# Shaping a minibinder for a ClpX-type ZB domain

The target, from a ClpX-type ZB domain-containing protein of Phycisphaerae: MLRPGADPENVSELDFLCDFCGSTWKSDRPMIEGHKGSLICGHCLTAAYTQVVLRNAGLTVPEHVACTLCLLNKSGDYWQSGTRVEVREEEVQIELEPGNAVCRWCIERSAGMLSKDGESGWRKPG

The starting minibinder, 89 residues long: GNYEEYEKLYYKLRKLSRELKKEIRKYRKTKSEKVYERILDLLERIEEVQEKLDEYEYYEEYYVPRSSAYQRGNTLIIFVNGLIFKVER

The two are predicted to dock like this:
């Protein structure tokens, strides 16, 4: 996404943010653009690919939640930033406010595109 | 419009996007002014094709990232086929 308050006629690389973690885009921090200026960075894409594709542990999202990248509400597995679901012995369960969601189709497509771009340096995990 | 015209425009967009990526890489290597001018021409041609594609509802159903550019002084930030490139003149 474009940084809130950025001047669209005077935009720098620091004004482009990952919609999932808020990190700025840099020439050495690859990102994939979705619809309407949405962005997923390589770090979030690695986490999403690992959880949804490699571990087959995608989340079900409420019916009103759409994929941030394609803007569609598809049935299937999602990754959501900021969501933590773990119960440990010390009982510390930190459940952060659910972030934006990305569907399996967009995770696989984004990983395919970014891994084929030799200049990005990004590789599919696994 | 009809589906045949949509497919023709869609394949033209993909071709122009591949050409744009090649010219960006060539500019990074050569710093040629002629290559820079070709990048600007390709961006304009891509925008024209994308405007025509926006007339068809098929475009929204099958996600295709738009290509665009942002300019700040000597820096051009180019979005093409979901990828982001920085070009410094």
């Amino acid at each position: 996404m474009l940084r809130p308050g950025a001047d669209p006629e005077n935009v720098s690389e620091l004004d482009f943010l990952c919609d999932f973690c808020g990190s700025t885009w840099k020439s050495d921090r690859p990102m994939i653009e979705g619809h309407k200026g949405s962005l997923i960075c390589g770090h979030c894409l690695t986490a999403a690919y690992t959880q949804v594709v490699l571990r087959n542990a995608g989340l079900t999202v409420p019916e009103h939640v759409a994929c941030t990248l394609c803007l569609l509400n598809k049935s299937g597995d999602y990754w959501q930033s900021g969501t933590r679901v773990e119960v440990r012995e010390e009982e510390v369960q930190i459940e952060l406010e659910p972030g934006n969601a990305v569907c399996r189709w967009c995770i696989e497509r984004s990983a395919g595109m970014l891994s084929k771009d030799g200049e990005s340096g990004w590789r599919k995990p696994g | 419009g009809n589906y045949e015209e949509y497919e023709k425009l869609y394949y033209k967009l993909r071709k122009l996007s591949r050409e744009l990526k090649k010219e960006i890489r060539k500019y990074r290597k050569t710093k040629s002014e002629k290559v820079y001018e070709r990048i600007l021409d390709l961006l304009e041609r891509i925008e024209e094709v994308q405007e025509k594609l926006d007339e068809y509802e098929y475009y929204e159903e099958y996600y295709v990232p738009r290509s665009s550019a942002y300019q700040r002084g000597n820096t051009l930030i180019i979005f093409v086929n979901g990828l982001i490139f920085k070009v410094e003149r």

The binder's three strands cover a patch around target V11, F16 and W25, bordered by the acidic target residues E13 and E33. Its first helix faces target D117 and E119, and a loop reaches target H35. All structures and binding effects here are computed predictions, not measurements.

Target residues are labelled as such, and all others belong to the binder. Each variant is made from, and compared with, the working design, meaning the best so far.

## 1. I84->Y

Problem: I84, on the third strand, rests against target W25. What does tyrosine do here?

Solution: The variant scores far below the starting design and has no reliable docked position. A rigid ring with a polar tip probably fits this hydrophobic spot poorly.

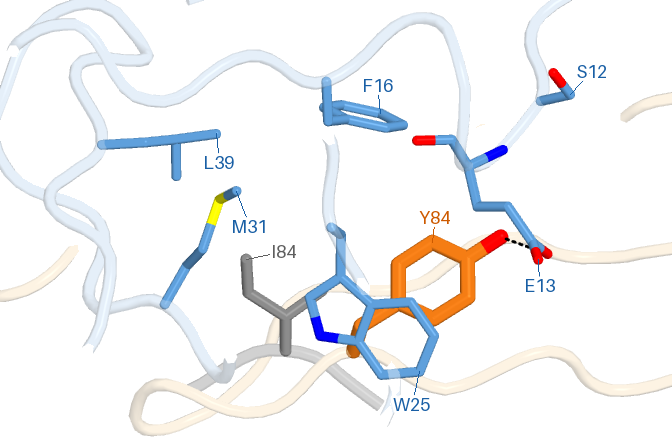
I84->Y near target F16, W25 and M31, with the old side chain gray, the new one orange and target residues blue. Here and below, any dashes link polar atoms that lie close in one sampled model; the text goes by what most predictions agree on, which may be fewer bonds.

## 2. Y63->W

Problem: Loop residue Y63 lies against target H35 and W105. How does the larger tryptophan compare?

Solution: It scores about level and is not kept. W63 touches target E33, G34 and H35 and forms a backbone hydrogen bond with target R109, apparently an even trade.

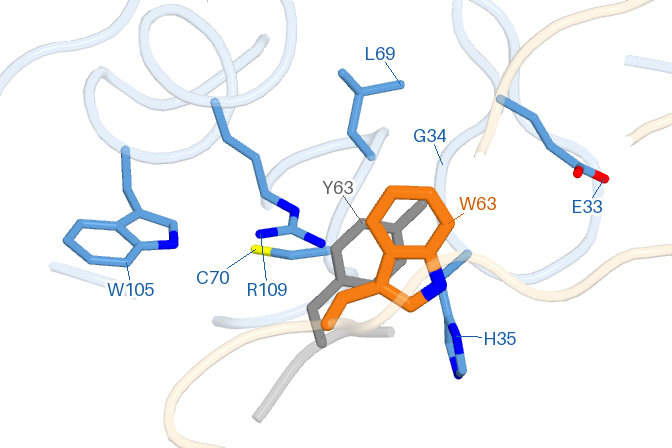
Y63->W beside target E33, G34, H35, W105 and R109.

## 3. I77->A + I84->V

Problem: I77, on the second strand, contacts target S12, E13 and F16, while I84 meets target W25. What if both shrink?

Solution: The modelled interface deteriorates sharply, leaving no convincing complex. Lost hydrophobic packing is the likely cause, though neither change is tested alone.

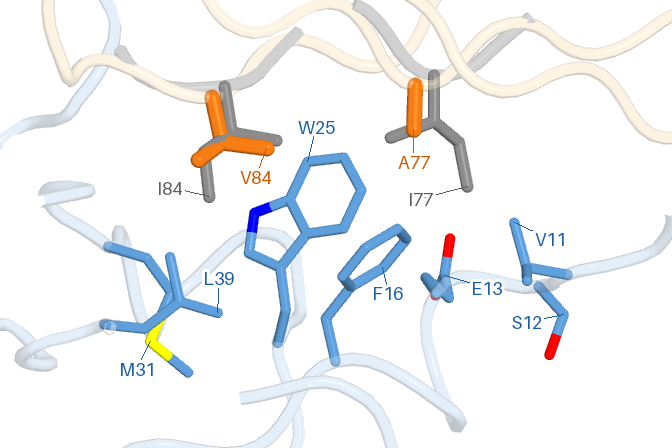
I77->A + I84->V with target S12, E13, F16 and W25.

## 4. R28->K + I84->M

Problem: R28, on the first helix, forms a salt bridge with target E119, and I84 touches target W25. What follows from lysine and methionine?

Solution: The pair is predicted to boost binding, and this becomes the working design. K28 keeps the salt bridge. M84 reaches target E13, F16, W25 and M31, with a backbone hydrogen bond to that tryptophan. Its flexible, unbranched chain plausibly fills the patch better, but the credit cannot be separated from K28.

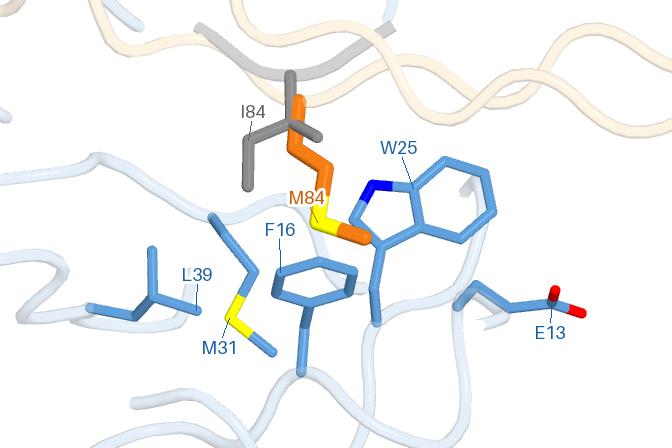
I84->M among target E13, F16, W25 and M31.

## 5. Y63->F

Problem: Y63 now sits against target G34 and H35. What happens without its hydroxyl?

Solution: The variant is inferior by the score. F63 leaves target H35 for target L69, C70, C106 and R109. P65 gains contact with target M113, but K28 loses its salt bridge. Since tryptophan was tolerated earlier, a ring bearing a polar group may help position this loop.

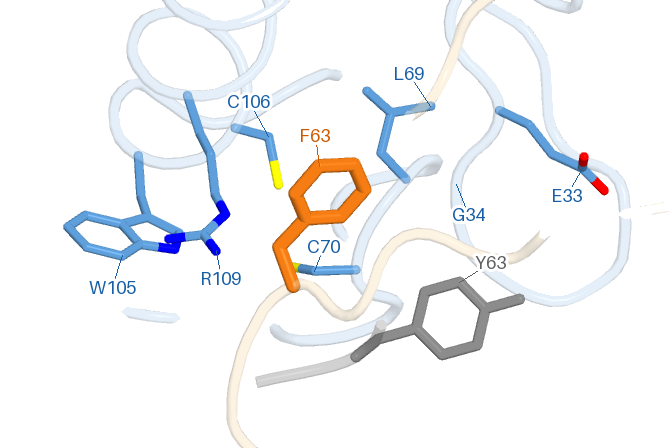
Y63->F near target G34, L69, C70, C106 and R109.

## 6. E47->K + Y63->F

Problem: E47, on the second helix, has no lasting target contact, whereas Y63 touches target G34 and H35. How does a charge reversal combine with phenylalanine?

Solution: This variant is expected to be a weaker binder than the working design. K47 stays out of the interface, F63 again moves toward target L69 and C70, and M84 loses its hydrogen bond and its contact with target M31. The charge reversal seems not to offset the loop change.

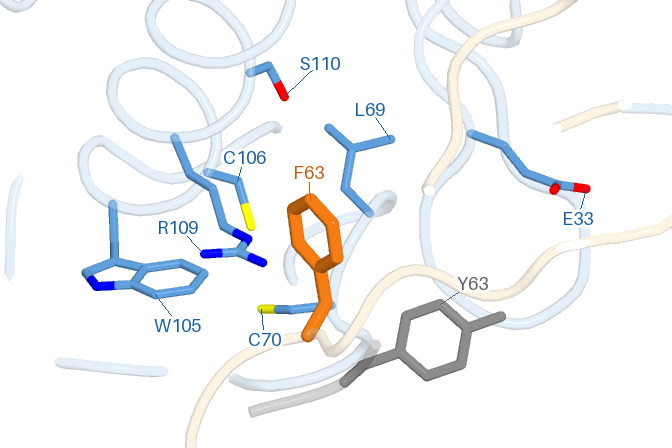
Y63->F with target L69, C70, W105 and R109.

## 7. Q71->V

Problem: Q71, on the first strand, only grazes target E9. What is the effect of valine, a residue common in strands?

Solution: It scores below the working design. V71 is just as peripheral. Elsewhere, R25 settles against target E119 while K28 loses its bridge to that residue. The local contacts do not explain the decline.

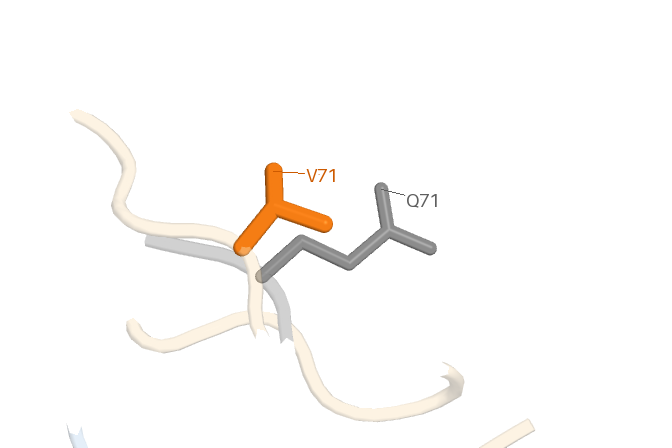
Q71->V, with no target residue near enough to draw.

## 8. Y63->L

Problem: Y63 presents an aromatic ring to target G34 and H35. How does aliphatic leucine fare?

Solution: The change is predicted to diminish binding. L63 keeps those neighbours and adds target W105 and R109, yet the K28 salt bridge and M84 hydrogen bond disappear. As with phenylalanine, a wholly nonpolar side chain may gain local packing at a cost elsewhere.

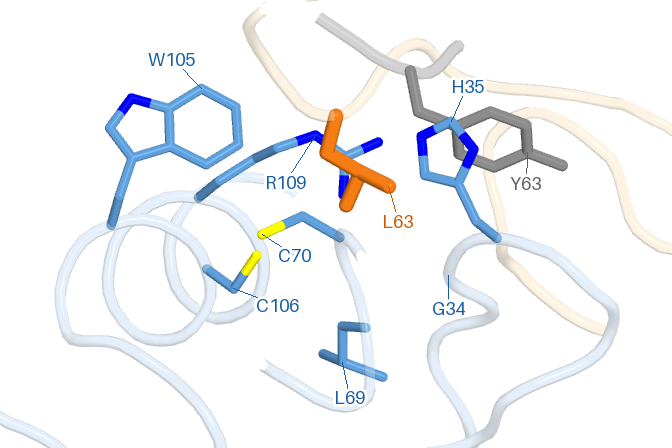
Y63->L beside target G34, H35, W105 and R109.

## 9. F79->L + N81->R

Problem: F79, on the second strand, lies against target F16 and E33, and loop residue N81 brushes target M113. What do leucine and arginine bring?

Solution: By the score, the variant is greatly inferior. L79 keeps the same partners and R81 merely skims target I32 and M113, while M84 loses its hydrogen bond and its hold on target E13 and M31. Either change could be unseating the third strand.

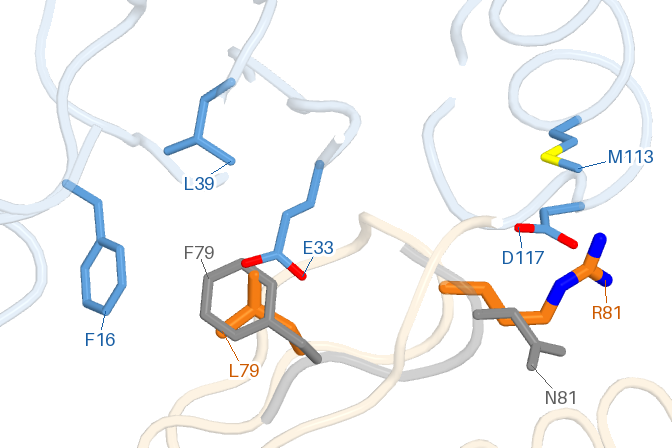
F79->L + N81->R near target F16, E33 and M113.

## 10. R72->Y + M84->V

Problem: R72, on the first strand, touches target N10, and M84 spans target E13, F16, W25 and M31. What comes of tyrosine and valine?

Solution: A much weaker binder is expected, and its placement is uncertain. Valine is probably too short to replace methionine, although Y72 may contribute.

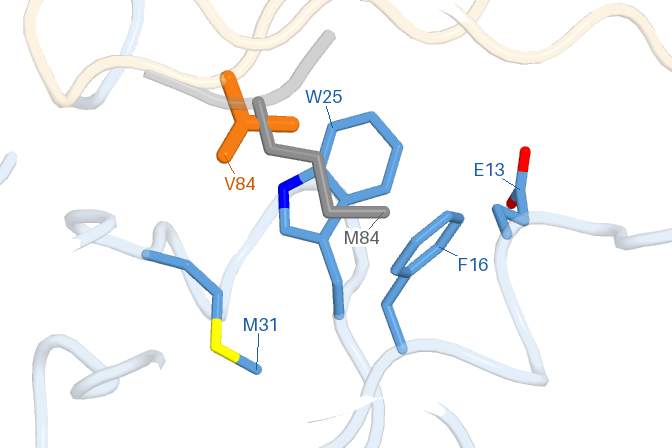
M84->V with target E13, F16, W25 and M31.

## 11. N81->W

Problem: N81 hardly reaches target M113. What does a large aromatic side chain do in this loop?

Solution: The modelled interface deteriorates. W81 does lie against target M113, but the binder shifts. K21 pairs with target D117 in place of R25, K28 loses its bridge, and R14 approaches the like-charged target K116. Accommodating the ring seems to cost more than it returns.

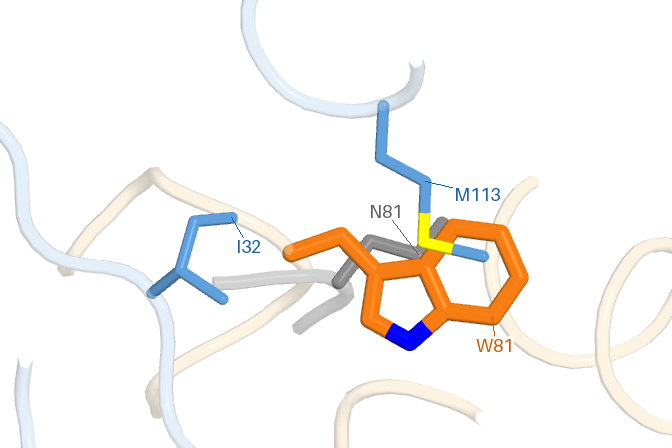
N81->W near target I32 and M113, with the old binder laid onto the new pose.

## 12. M84->Y + K86->Y

Problem: M84 fills the patch around target W25. Its strand neighbour K86 also touches that ring and forms a salt bridge with target E13. What if both become tyrosine?

Solution: The variant scores far below the working design, with no dependable binding arrangement. Tyrosine at 84 was already damaging alone, and removing the charge at 86 may add to the harm.

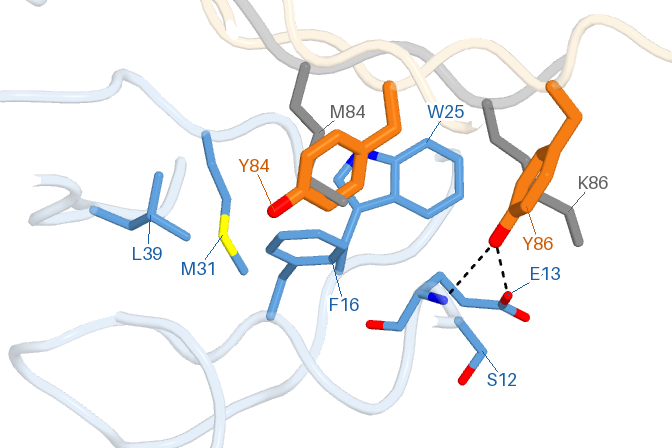
M84->Y + K86->Y among target E13, F16, W25 and M31.

## 13. N81->L + G82->F

Problem: In the loop between the second and third strands, N81 grazes target M113 and G82 makes a backbone-to-backbone hydrogen bond with target E33. How do hydrophobic replacements behave?

Solution: They are predicted to diminish binding severely, and no trustworthy complex emerges. Glycine allows backbone angles that other residues resist, so its loss may distort the turn, though L81 could also matter.

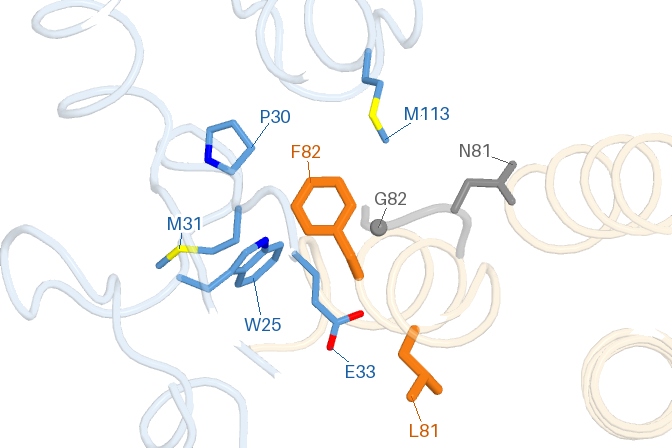
N81->L + G82->F near target M31, E33 and M113, with the variant laid onto the earlier design's pose.

## 14. F79->Y

Problem: F79 contacts target F16 and E33. What difference does an added hydroxyl make?

Solution: The modelled interface deteriorates drastically, and the binder cannot be placed with confidence. The hydroxyl probably lacks room or becomes buried without a hydrogen-bond partner.

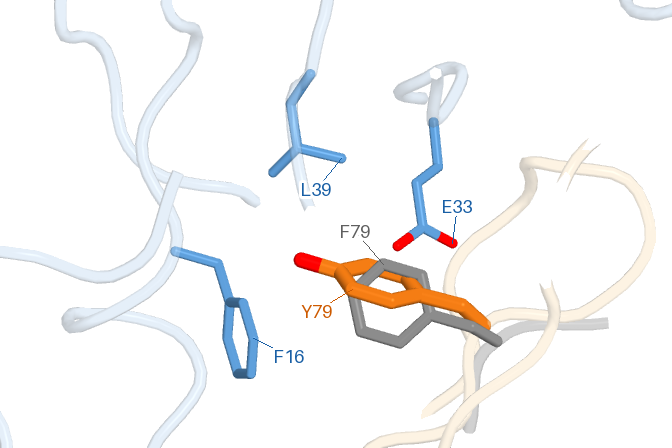
F79->Y beside target F16, E33 and L39.

## 15. I77->H + F79->L

Problem: I77 meets target S12, E13 and F16, and F79 meets target F16 and E33. How do histidine and leucine serve on this strand?

Solution: The pair is far inferior by the score and yields no settled docking. Because the complex survived with L79 in variant 9, polar histidine beside target F16 is a plausible contributor, but it is not isolated.

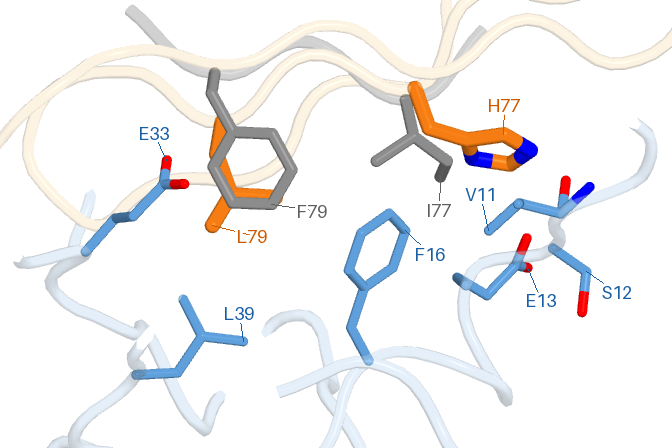
I77->H + F79->L with target S12, E13, F16 and E33.

## 16. K86->N

Problem: K86 lies along target W25 and pairs with target E13. What happens with short, neutral asparagine?

Solution: Expected binding is weaker. N86 scarcely reaches target E13, and the binder shifts, breaking the bridges from R25 to target D117 and from K28 to target E119, while S68 gains a hydrogen bond to target E33. Lysine's length and charge both appear useful.

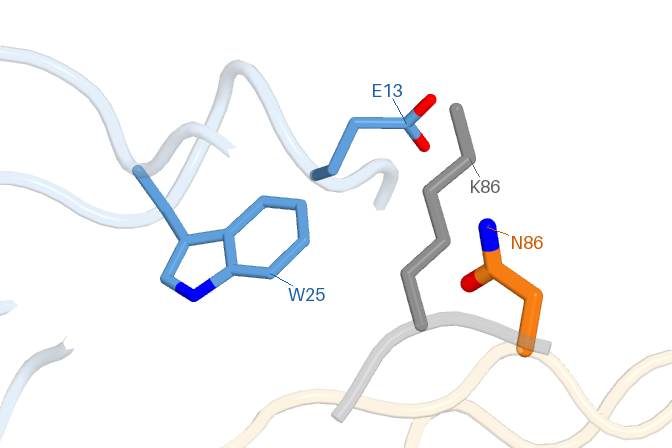
K86->N next to target E13 and W25.

## 17. R25->K + M84->F

Problem: R25, on the first helix, bridges to target D117 and E119 and hydrogen-bonds to the former's backbone. M84 covers target E13, F16, W25 and M31. How do lysine and phenylalanine compare?

Solution: Together they score below the working design. K25 touches target E119 without a salt bridge. F84 stays in the patch but lacks the hydrogen bond and the contact with target M31. Either set of losses could be responsible.

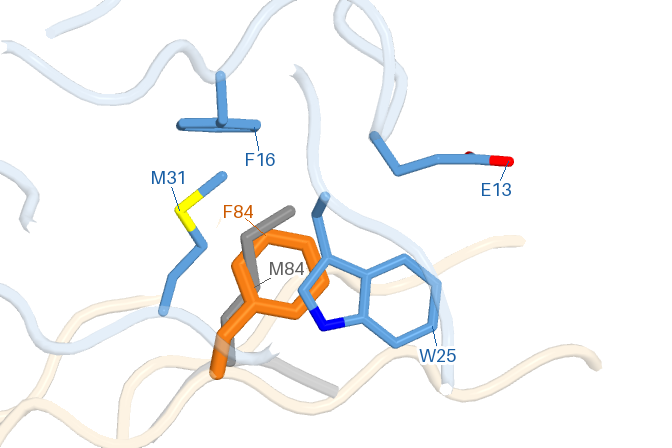
M84->F among target E13, F16, W25 and M31.

## 18. S68->R

Problem: S68, on the first strand, makes no consistent contact with the target. What does arginine do there?

Solution: The variant is far superior by the score and becomes the working design. R68 forms a salt bridge with target E33, while R25 gains packing against target E119 and L83 against target L114. The long, positive side chain likely reaches an acid that serine could not steadily engage, without disturbing the hydrophobic centre.

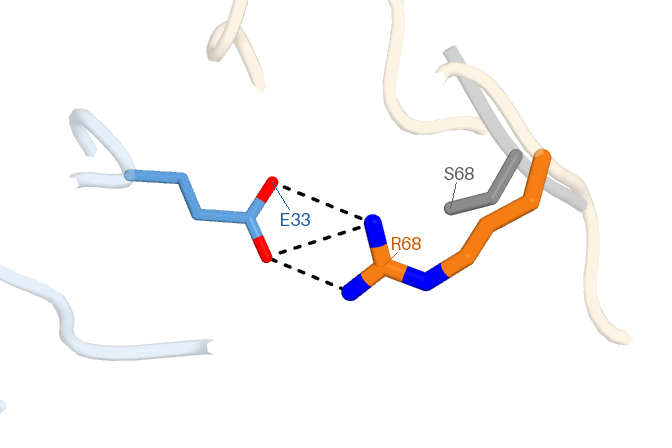
S68->R with target E33.

## What the target wants

The best design overall carries R28->K + S68->R + I84->M and scores far above the start.

Its sequence: GNYEEYEKLYYKLRKLSRELKKEIRKYKKTKSEKVYERILDLLERIEEVQEKLDEYEYYEEYYVPRSRAYQRGNTLIIFVNGLMFKVER

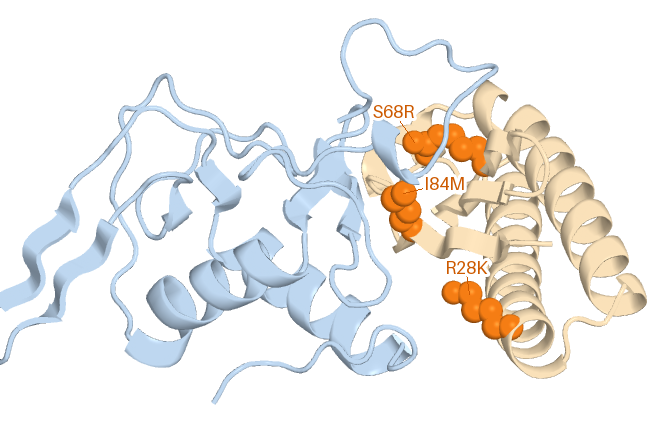
The whole final complex, with the target pale blue, the binder pale orange and side chains that differ from the start as orange spheres.

The predictions favor a closely fitted hydrophobic centre over target F16 and W25, built from Y70, isoleucine at 77, phenylalanine at 79 and flexible methionine at 84. Beside it, glycine at 82 bonds to the backbone of target E33, and L83 contacts target I32, L114 and D117.

Around that centre, they favor long, positive side chains facing the target's acids: R68 for target E33, K86 for target E13, and K21 and R25 for target D117 and E119. Position 63 does best with tyrosine or tryptophan.

They disfavor tyrosine at 79 or 84, phenylalanine or leucine at 63, valine at 71, tryptophan at 81 and asparagine at 86. Shrinking 77 and 84 or replacing G82 also looks risky, though that evidence comes only from paired changes. Extra local packing tends not to pay when it displaces salt bridges or backbone hydrogen bonds elsewhere.